# Reshaping a minibinder for the helical face of KhpA

The binder covers a mostly helical surface of KhpA, a bacterial RNA-binding protein. Methionine, leucine, isoleucine and several alanines make a nonpolar patch there, bordered by charged and polar side chains.

Target sequence: MKDLTEQMVKSVVDYPEQVEITEVEGTDSLILEIRVSQEDMGKVIGRNGRIINAMRTIVSAASAAKGSKRTSLEIIEPEGGSNSLGANRGNTWSA

Starting binder, 64 residues in three helices: SASEMLELLLEVLKEPFGATDRHVEIVKKNVETIWPEAGMSERRRYRFAKRLIEGVRADAAASQ

Here is the predicted structure of the unmutated complex.
């Protein structure tokens, strides 16, 4: 599922060279940690999360078809996102 | 066309992964959601589907 996820994410972002997909094995599932540039966060999430949820649904269906571990997608905040900037800025997350 | 490439993606899911019609329909619907939401042109939609085929094949090869 990593290669499928990587292709989807690279196809929707402006900085595909900054896309990093990390596999983390859990007990009964696989977690794909998605790292993109800060500027591409909104592009991967989409309005009301429609793009990331569609990606999650595609990967879930593909992993179920393959009979592999359930695969979860997690978007990881860029390094500059520390200290909960939203708490100090109010409505900074308006799409 | 992007629609023909999408149908090929759905066929590729059936072969190496053994996807049911239900899985295929879910994938189709969600690809068709991403296309307009990401503002993809017909050419980008075609390339998106083609790259997903490559990703599915790569994942299938790794799972042999």
């Amino acid at each position: 599922m990593k290669d499928l996820t990587e292709q989807m994410v690279k196809s929707v972002v402006d900085y595909p060279e900054q896309v990093e997909i990390t596999e983390v094995e859990g007990t009964d599932s696989l977690i794909l940690e998605i790292r993109v540039s800060q500027e591409d966060m909104g592009k991967v999430i989409g309005r009301n999360g429609r793009i990331i949820n569609a990606m999650r649904t595609i990967v879930s269906a593909a992993s179920a078809a393959k009979g592999s571990k359930r695969t979860s997608l997690e978007i990881i905040e860029p390094e500059g996102g520390s200290n909960s900037l939203g708490a100090n800025r109010g409505n900074t997350w308006s799409a | 066309s992007a629609s023909e490439m999408l149908e090929l993606l759905l066929e590729v899911l059936k072969e190496p992964f053994g996807a049911t019609d239900r899985h295929v329909e879910i994938v189709k619907k969600n690809v068709e959601t991403i296309w307009p939401e990401a503002g993809m042109s017909e050419r980008r939609r075609y390339r998106f589907a083609k790259r997903l085929i490559e990703g599915v094949r790569a994942d299938a090869a790794a799972s042999q």

The binder's second helix follows the target from R50 to A65, while its third covers the target from M1 to S11. All structures and effects on binding here are computed predictions, with nothing measured. Each round modifies the best design so far, called the parent, and replacements are always in the binder.

## Round 1

The replacements are I to R at position 34 and F to R at position 48. In the parent, I34 rests on target A54, and F48 on target M8 and S11.

The sequence containing both is predicted to bind far more loosely. It has no reliable bound arrangement, plausibly because two charges now occupy largely nonpolar sites.

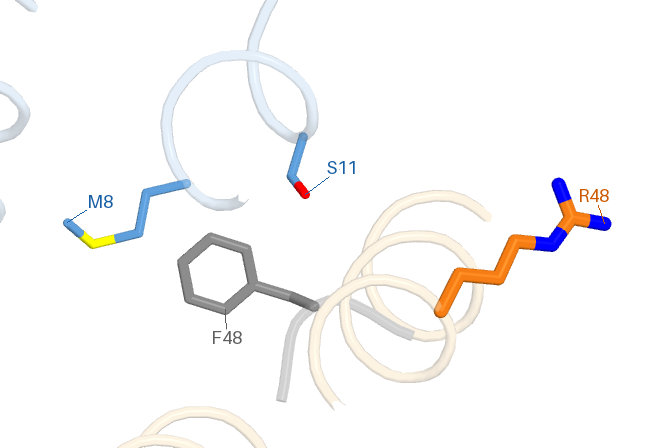
F to R at position 48, overlaid on the parent's pose, with the old side chain gray, the new one orange and target M8 and S11 blue. Throughout, dashed lines are the polar contacts of just the one model drawn; a bond that most other predictions lack is treated as absent in the text.

## Round 2

This round changes F to G at position 48, R to F at 51, L to Y at 52 and D to T at 59. The first three originally cover target L4, Q7, M8 and S11, while D59 hydrogen-bonds to the backbone of target M1, D3 and L4.

These replacements likely make a much looser binder than the parent. The model cannot place it confidently, perhaps because so much of the third helix's contact face changes at once.

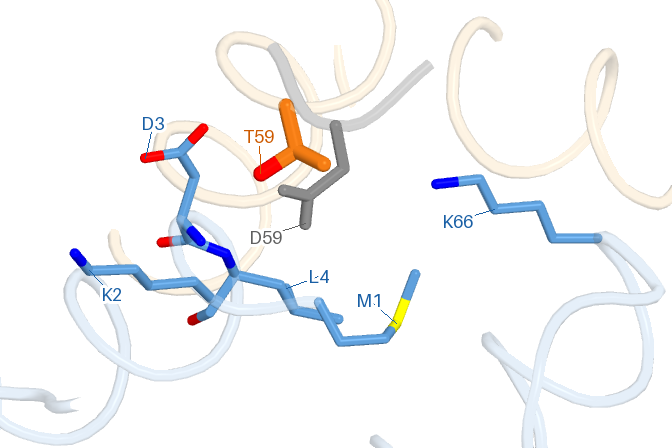
D to T at position 59, overlaid on the parent's pose, beside target M1, D3, L4 and K66.

## Round 3

Next come A to G at position 19, R to A at 51, L to F at 52 and A to K at 58. A19 grazes target A65, R51 hydrogen-bonds to target Q7, L52 contacts target L4, Q7 and M8, and A58 meets target D3.

Given these, the model expects greatly diminished binding. No dependable pose emerges, so crowding by the new phenylalanine is only a guess.

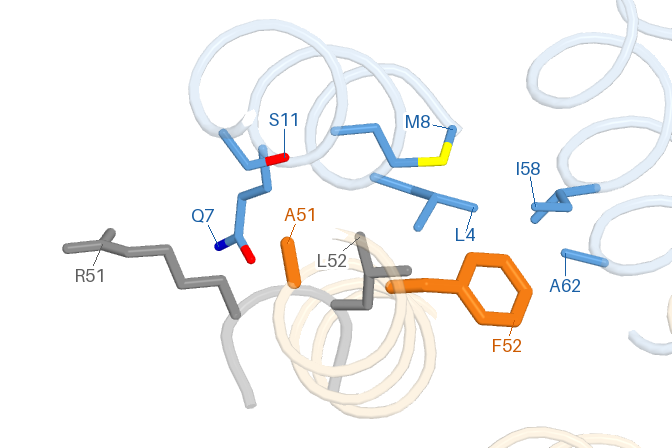
L to F at position 52 and R to A at 51, near target L4, Q7 and M8.

## Round 4

The replacements are V to L at position 24, K to R at 29, T to I at 33 and P to D at 36. Of the old residues, only T33 reaches the target, brushing its A54.

With the parent as baseline, the set raises predicted affinity, and all four carry forward. I33 now sits against target A54, while the others make no lasting contact. Added nonpolar contact may help, as may removing a proline from a helix, but neither is isolated.

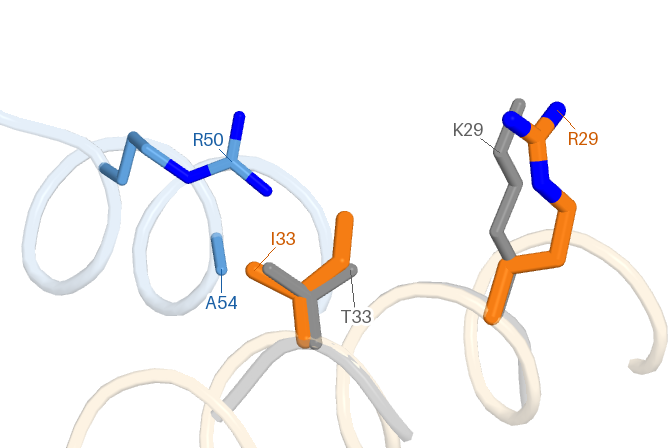
T to I at position 33 and K to R at 29, with target R50 and A54.

## Round 5

This round changes L to Y at position 8 and P to A at 16. Neither old residue steadily touches the target.

Once both are in the sequence, predicted affinity is much higher, and this becomes the parent. Neither new residue makes steady contact either, so contacts do not explain the gain. Alanine may stabilize the first helix by supplying the backbone hydrogen-bond donor that proline lacks.

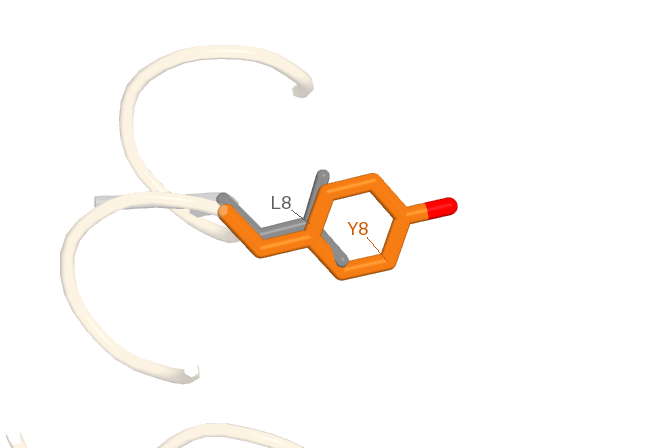
L to Y at position 8, with no target residue close enough to draw.

## Round 6

Here the replacements are A to K at position 16, H to E at 23, R to K at 29 and K to E at 50. Only H23 contacts the target, at its A64 and A65.

The resulting sequence is predicted to bind about as tightly, so the parent stays. E23 keeps only target A65, suggesting that the other contact is dispensable.

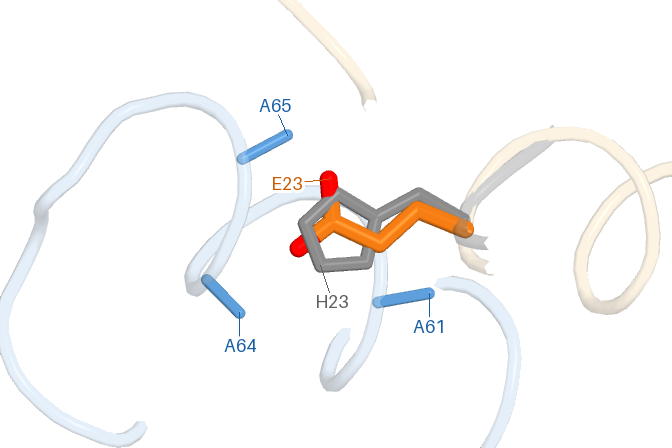
H to E at position 23, near target A61, A64 and A65.

## Round 7

The pair is E to D at position 37 and F to H at 48. E37 lies against target R50 and I51, forming a salt bridge with the arginine, and F48 covers target M8 and S11.

Together they likely make a looser binder than the parent. D37 keeps the salt bridge but packs less against target R50, and the more polar H48 loses target M8. Either loss could matter.

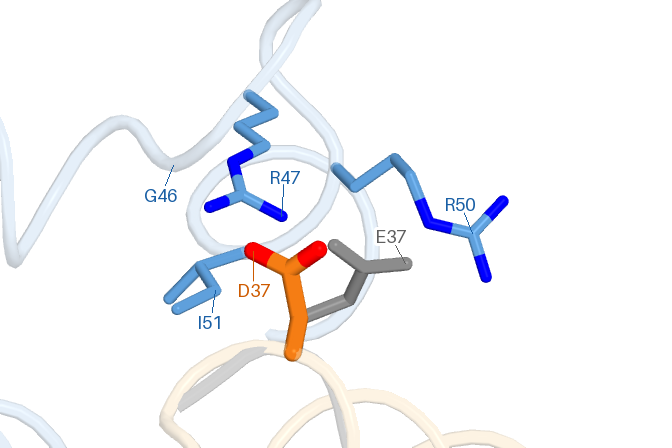
E to D at position 37, near target R47, R50 and I51.

## Round 8

This round changes F to L at position 17, H to Q at 23, R to E at 44 and E to K at 54. F17 touches target M1, A62, A65 and K66, and H23 target A64 and A65. R44 hydrogen-bonds to the backbone of target S11, and E54 skims target Q7.

Given these, the model expects essentially unaltered binding, and the parent stays. L17 loses target M1 and A65, Q23 loses target A64, and E44 drops the hydrogen bond. Those contacts appear to contribute little, unless the replacements offset one another.

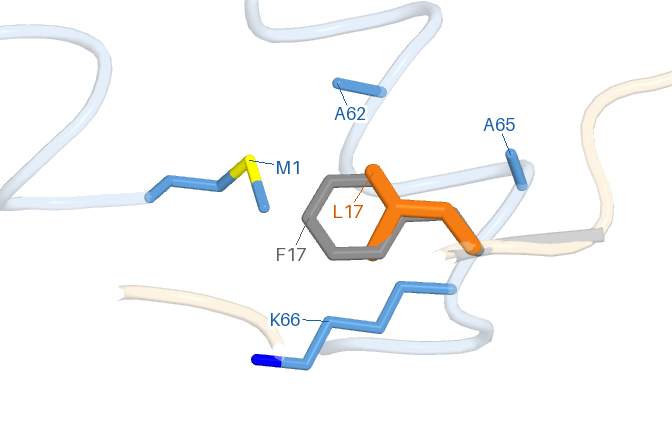
F to L at position 17, with target M1, A62, A65 and K66.

## Round 9

Next are G to W at position 18, A to F at 19, N to L at 30 and L to N at 52. G18 and A19 graze target A65, N30 meets target A54, T57 and I58, and L52 covers target L4, Q7 and M8.

Against the parent, the set sharply lowers predicted affinity. F19 settles on target A61, A62 and A65, and the binder gains target V12, but N52 loses target Q7, and binder H23, I26 and I33 each lose a contact. The bulkier loop may displace the second helix, and polar asparagine probably suits the nonpolar patch poorly.

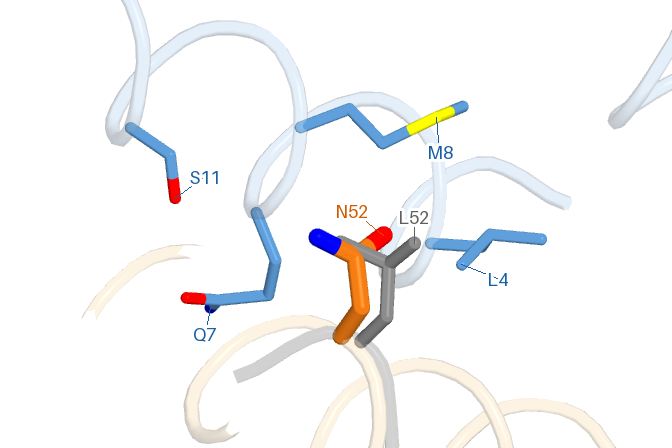
L to N at position 52, facing target L4, Q7, M8 and S11.

## Round 10

The replacements are L to F at position 13, F to Y at 17, F to H at 48 and G to M at 55. L13 grazes target A62, F17 spans target M1, A62, A65 and K66, F48 covers target M8 and S11, and G55 just reaches target D3, L4 and Q7.

Once these are in, computed affinity is far lower. F13 and M55 make fuller contact and Y17 keeps its partners, but H48 again loses target M8, and binder D59 loses a hydrogen bond to target D3 while gaining a salt bridge to target K66. Methionine may wedge apart helices that glycine lets approach.

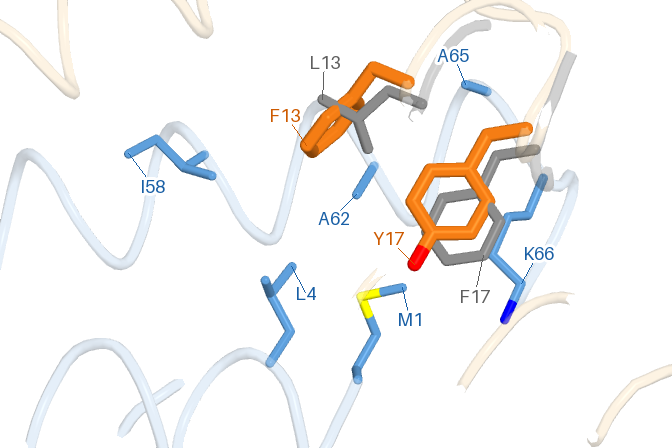
F to Y at position 17 and L to F at 13, near target M1, A62, A65 and K66.

## Round 11

This round pairs M to W at position 40 with G to H at 55. M40 lightly touches target S11 and V12, as G55 does target D3, L4 and Q7.

The sequence containing both is predicted to bind more loosely. Both new residues make closer contact, with H55 hydrogen-bonding to the backbone of target L4. However, binder F17 loses target M1 and A62, and binder A58 loses target D3, suggesting that local gains disturb the wider fit.

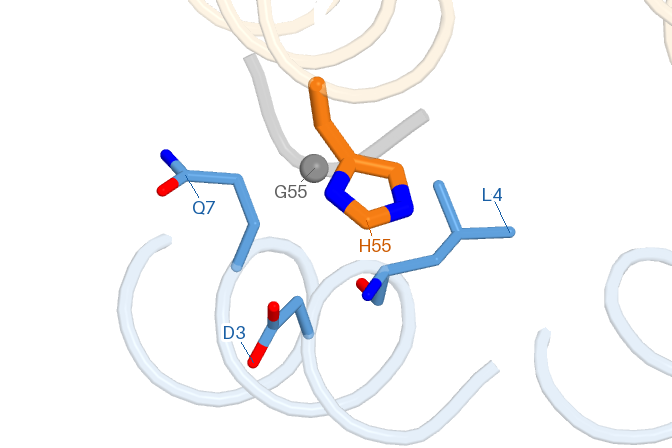
G to H at position 55, beside target D3, L4 and Q7.

## Round 12

The replacements are Y to R at position 8 and K to E at 14, both without steady target contact in the parent.

They likely make the binder neither tighter nor looser, and the parent stays. The new residues also stay clear of the target. Tyrosine thus seems unnecessary at position 8, which hints that removing the proline matters more in round 5.

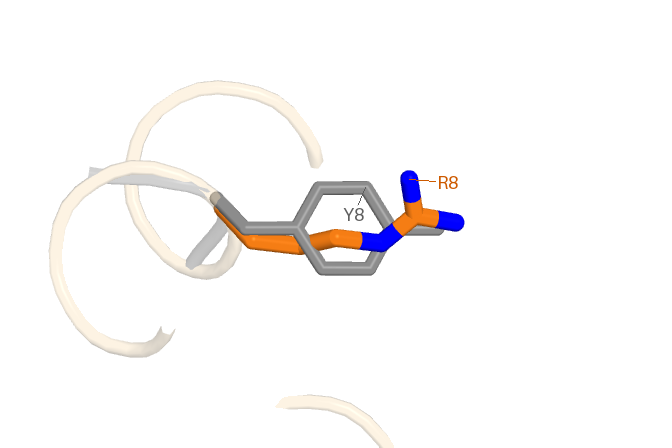
Y to R at position 8, with no target residue near enough to show.

## Round 13

This round changes F to L at position 17, H to E at 23, N to A at 30 and A to E at 58. F17 and H23 cluster around target A65, N30 contacts target A54, T57 and I58, and A58 touches target D3.

Given these, the model expects diminished binding. A30 keeps its partners, but binder I26 loses target A61, and E58 puts a negative charge beside target D3. Since the first two replacements are tolerated in earlier combinations, repulsion or the smaller residue at position 30 is the likelier cause.

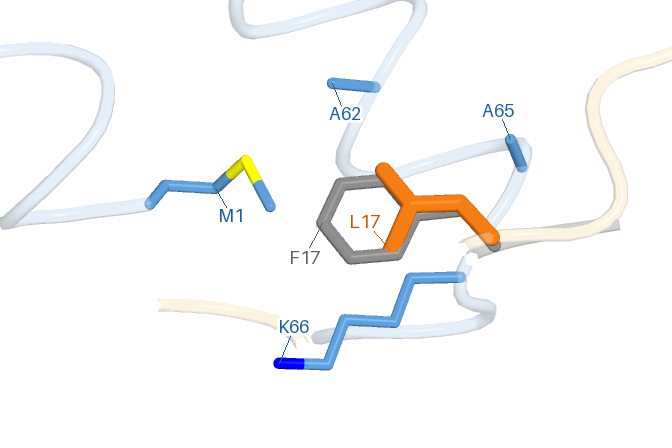
F to L at position 17, beside target M1, A62, A65 and K66.

## Round 14

Next come I to L at position 34, R to E at 51, G to Y at 55 and D to W at 59. I34 touches target A54 and R51 target Q7, while G55 and D59 face target D3 and L4.

Relative to the parent, the set greatly lowers modelled affinity. L34 shifts to target M55, E51 only grazes the target, Y55 presses on target D3 and L4, and W59 retains only target K66. Losing the aspartate's hydrogen bonds is a plausible cost, alongside crowding at position 55.

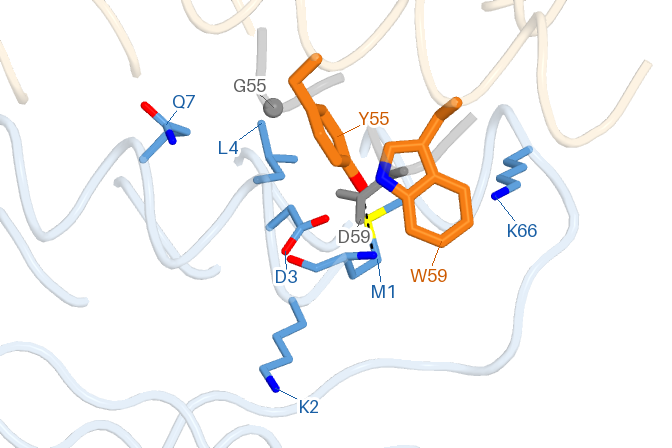
D to W at position 59 and G to Y at 55, near target M1, D3, L4 and K66.

## Round 15

The replacements are F to W at position 17, A to N at 58, D to Y at 59 and Q to W at 64. F17 and D59 both reach target M1 and K66, A58 touches target D3, and Q64 has no steady partner.

Once they are in, expected affinity is much lower. W17 trades target A65 for L4, N58 eases off target D3, and W64 remains free. Y59 hydrogen-bonds to target K66, which probably cannot repay the lost bonds to the backbone of target M1, D3 and L4.

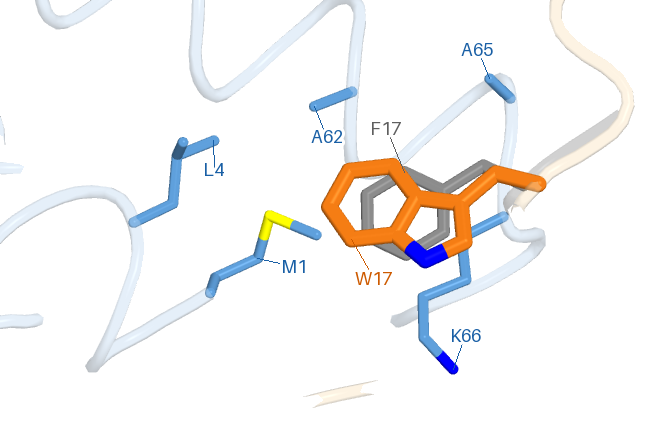
F to W at position 17, among target M1, L4, A62, A65 and K66.

## Round 16

This round pairs V to W at position 27 with Q to W at 64. V27 lightly touches target I58 and A61, and Q64 makes no lasting contact.

The sequence containing both is predicted to bind far more loosely. W27 reaches target L4, I58 and A62 and hydrogen-bonds to the backbone of target I58, while W64 finds no partner. The added contacts do not explain the loss, though tryptophan may be too large for position 27.

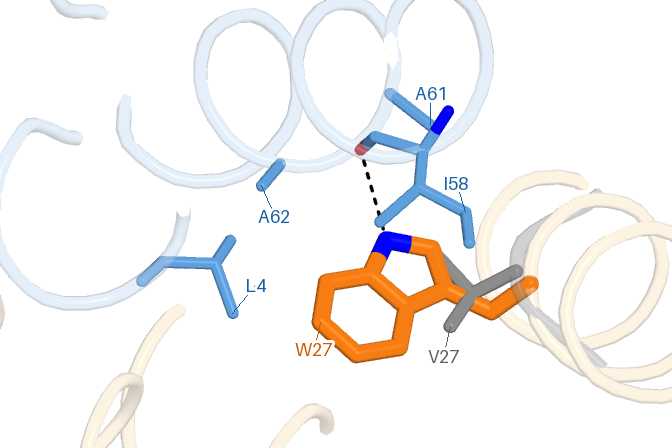
V to W at position 27, with target L4, I58, A61 and A62.

## Round 17

Here the changes are V to Q at position 31, R to Y at 44, G to F at 55 and D to W at 59. V31 brushes target I58 and G55 target D3, L4 and Q7, while R44 and D59 hydrogen-bond to the target's backbone.

Given these, the model expects severely diminished binding. There is no trustworthy pose to inspect, but large rings at positions 55 and 59 may disrupt the fit as in round 14.

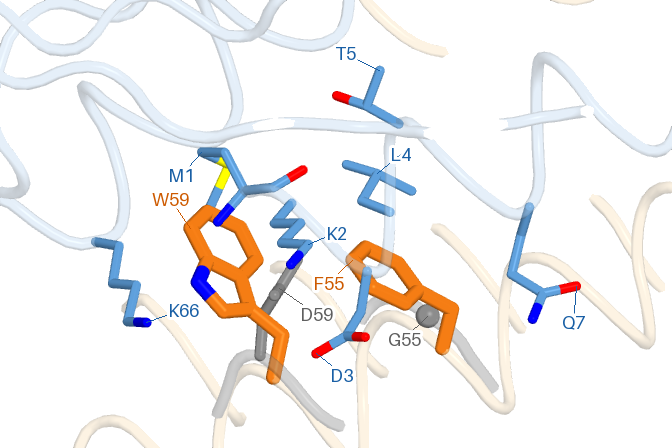
D to W at position 59 and G to F at 55, overlaid on the parent's pose, near target M1, D3, L4 and Q7.

## Round 18

The replacements are R to V at position 44, R to W at 51, V to N at 56 and D to Y at 59. The old residues contact target S11, Q7, L4 and the target's N-terminal backbone, respectively.

With the parent as baseline, they steeply lower predicted affinity. V44 loses contact, W51 lies on target Q7 and S11, N56 scarcely reaches target L4, and Y59 touches target M1 and K66 without hydrogen bonds. Weaker anchoring around target L4 is a likely reason.

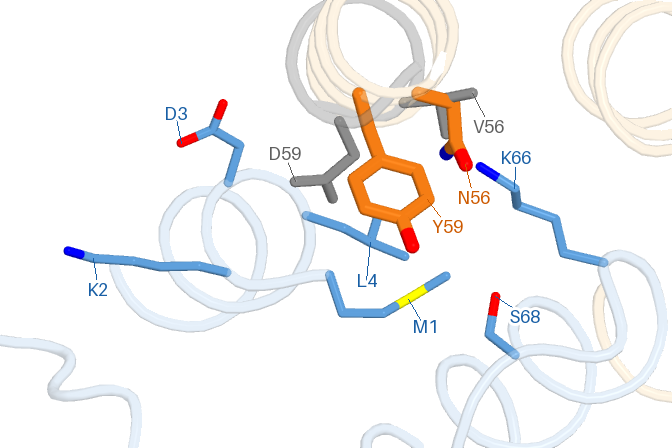
D to Y at position 59 and V to N at 56, near target M1, D3, L4 and K66.

## Round 19

This round changes A to S at position 2, V to I at 31, R to E at 44 and R to E at 57. V31 grazes target I58, R44 bonds to the backbone of target S11, and the others have no steady contact.

The set likely leaves the binder about as tight as the parent, which stays. I31 still grazes target I58, and E44 again gives up a hydrogen bond that appears expendable.

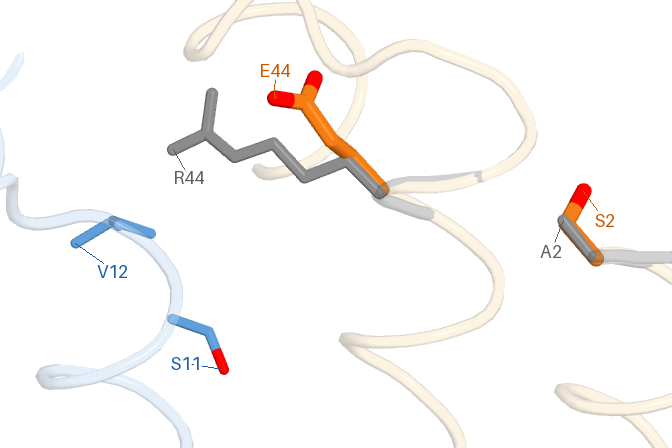
R to E at position 44 and A to S at 2, with target S11 and V12.

## What this surface wants from a binder

The best design comes from round 5 and is predicted to bind far more tightly than the start. It carries Y8, A16, L24, R29, I33 and D36.

Final sequence: SASEMLEYLLEVLKEAFGATDRHLEIVKRNVEIIWDEAGMSERRRYRFAKRLIEGVRADAAASQ

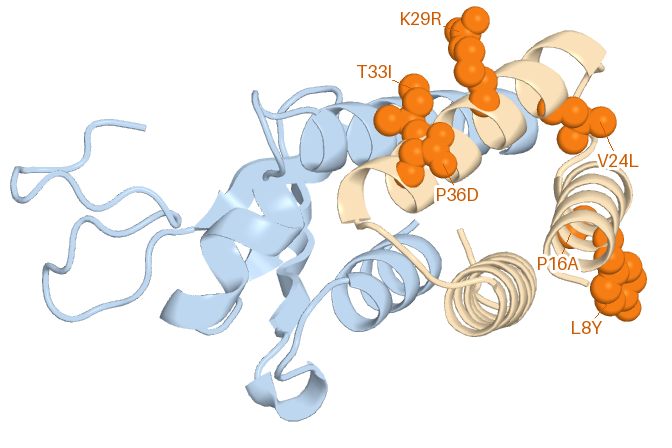
The final complex, with the target pale blue, the binder pale orange and side chains that differ from the start as orange spheres.

The predictions favor nonpolar binder residues over the target's nonpolar patch: F48, L52 and V56 against target L4 and M8, and I33 and I34 against target A54. They also favor keeping binder N30, E37 beside target R50, and especially D59, whose carboxylate suits the exposed backbone amides where the target's first helix begins. Both improving rounds remove a helical proline, suggesting that the binder's own fold matters too. Since replacements always come in groups, these assignments are inferences.

Binder positions 23 and 44 tolerate some change, and position 17 can accept leucine. The predictions argue against bulk at binder positions 27 and 55, polar residues at 48 and 52, aromatic rings at 59 and, more tentatively, an acid at 58 beside target D3.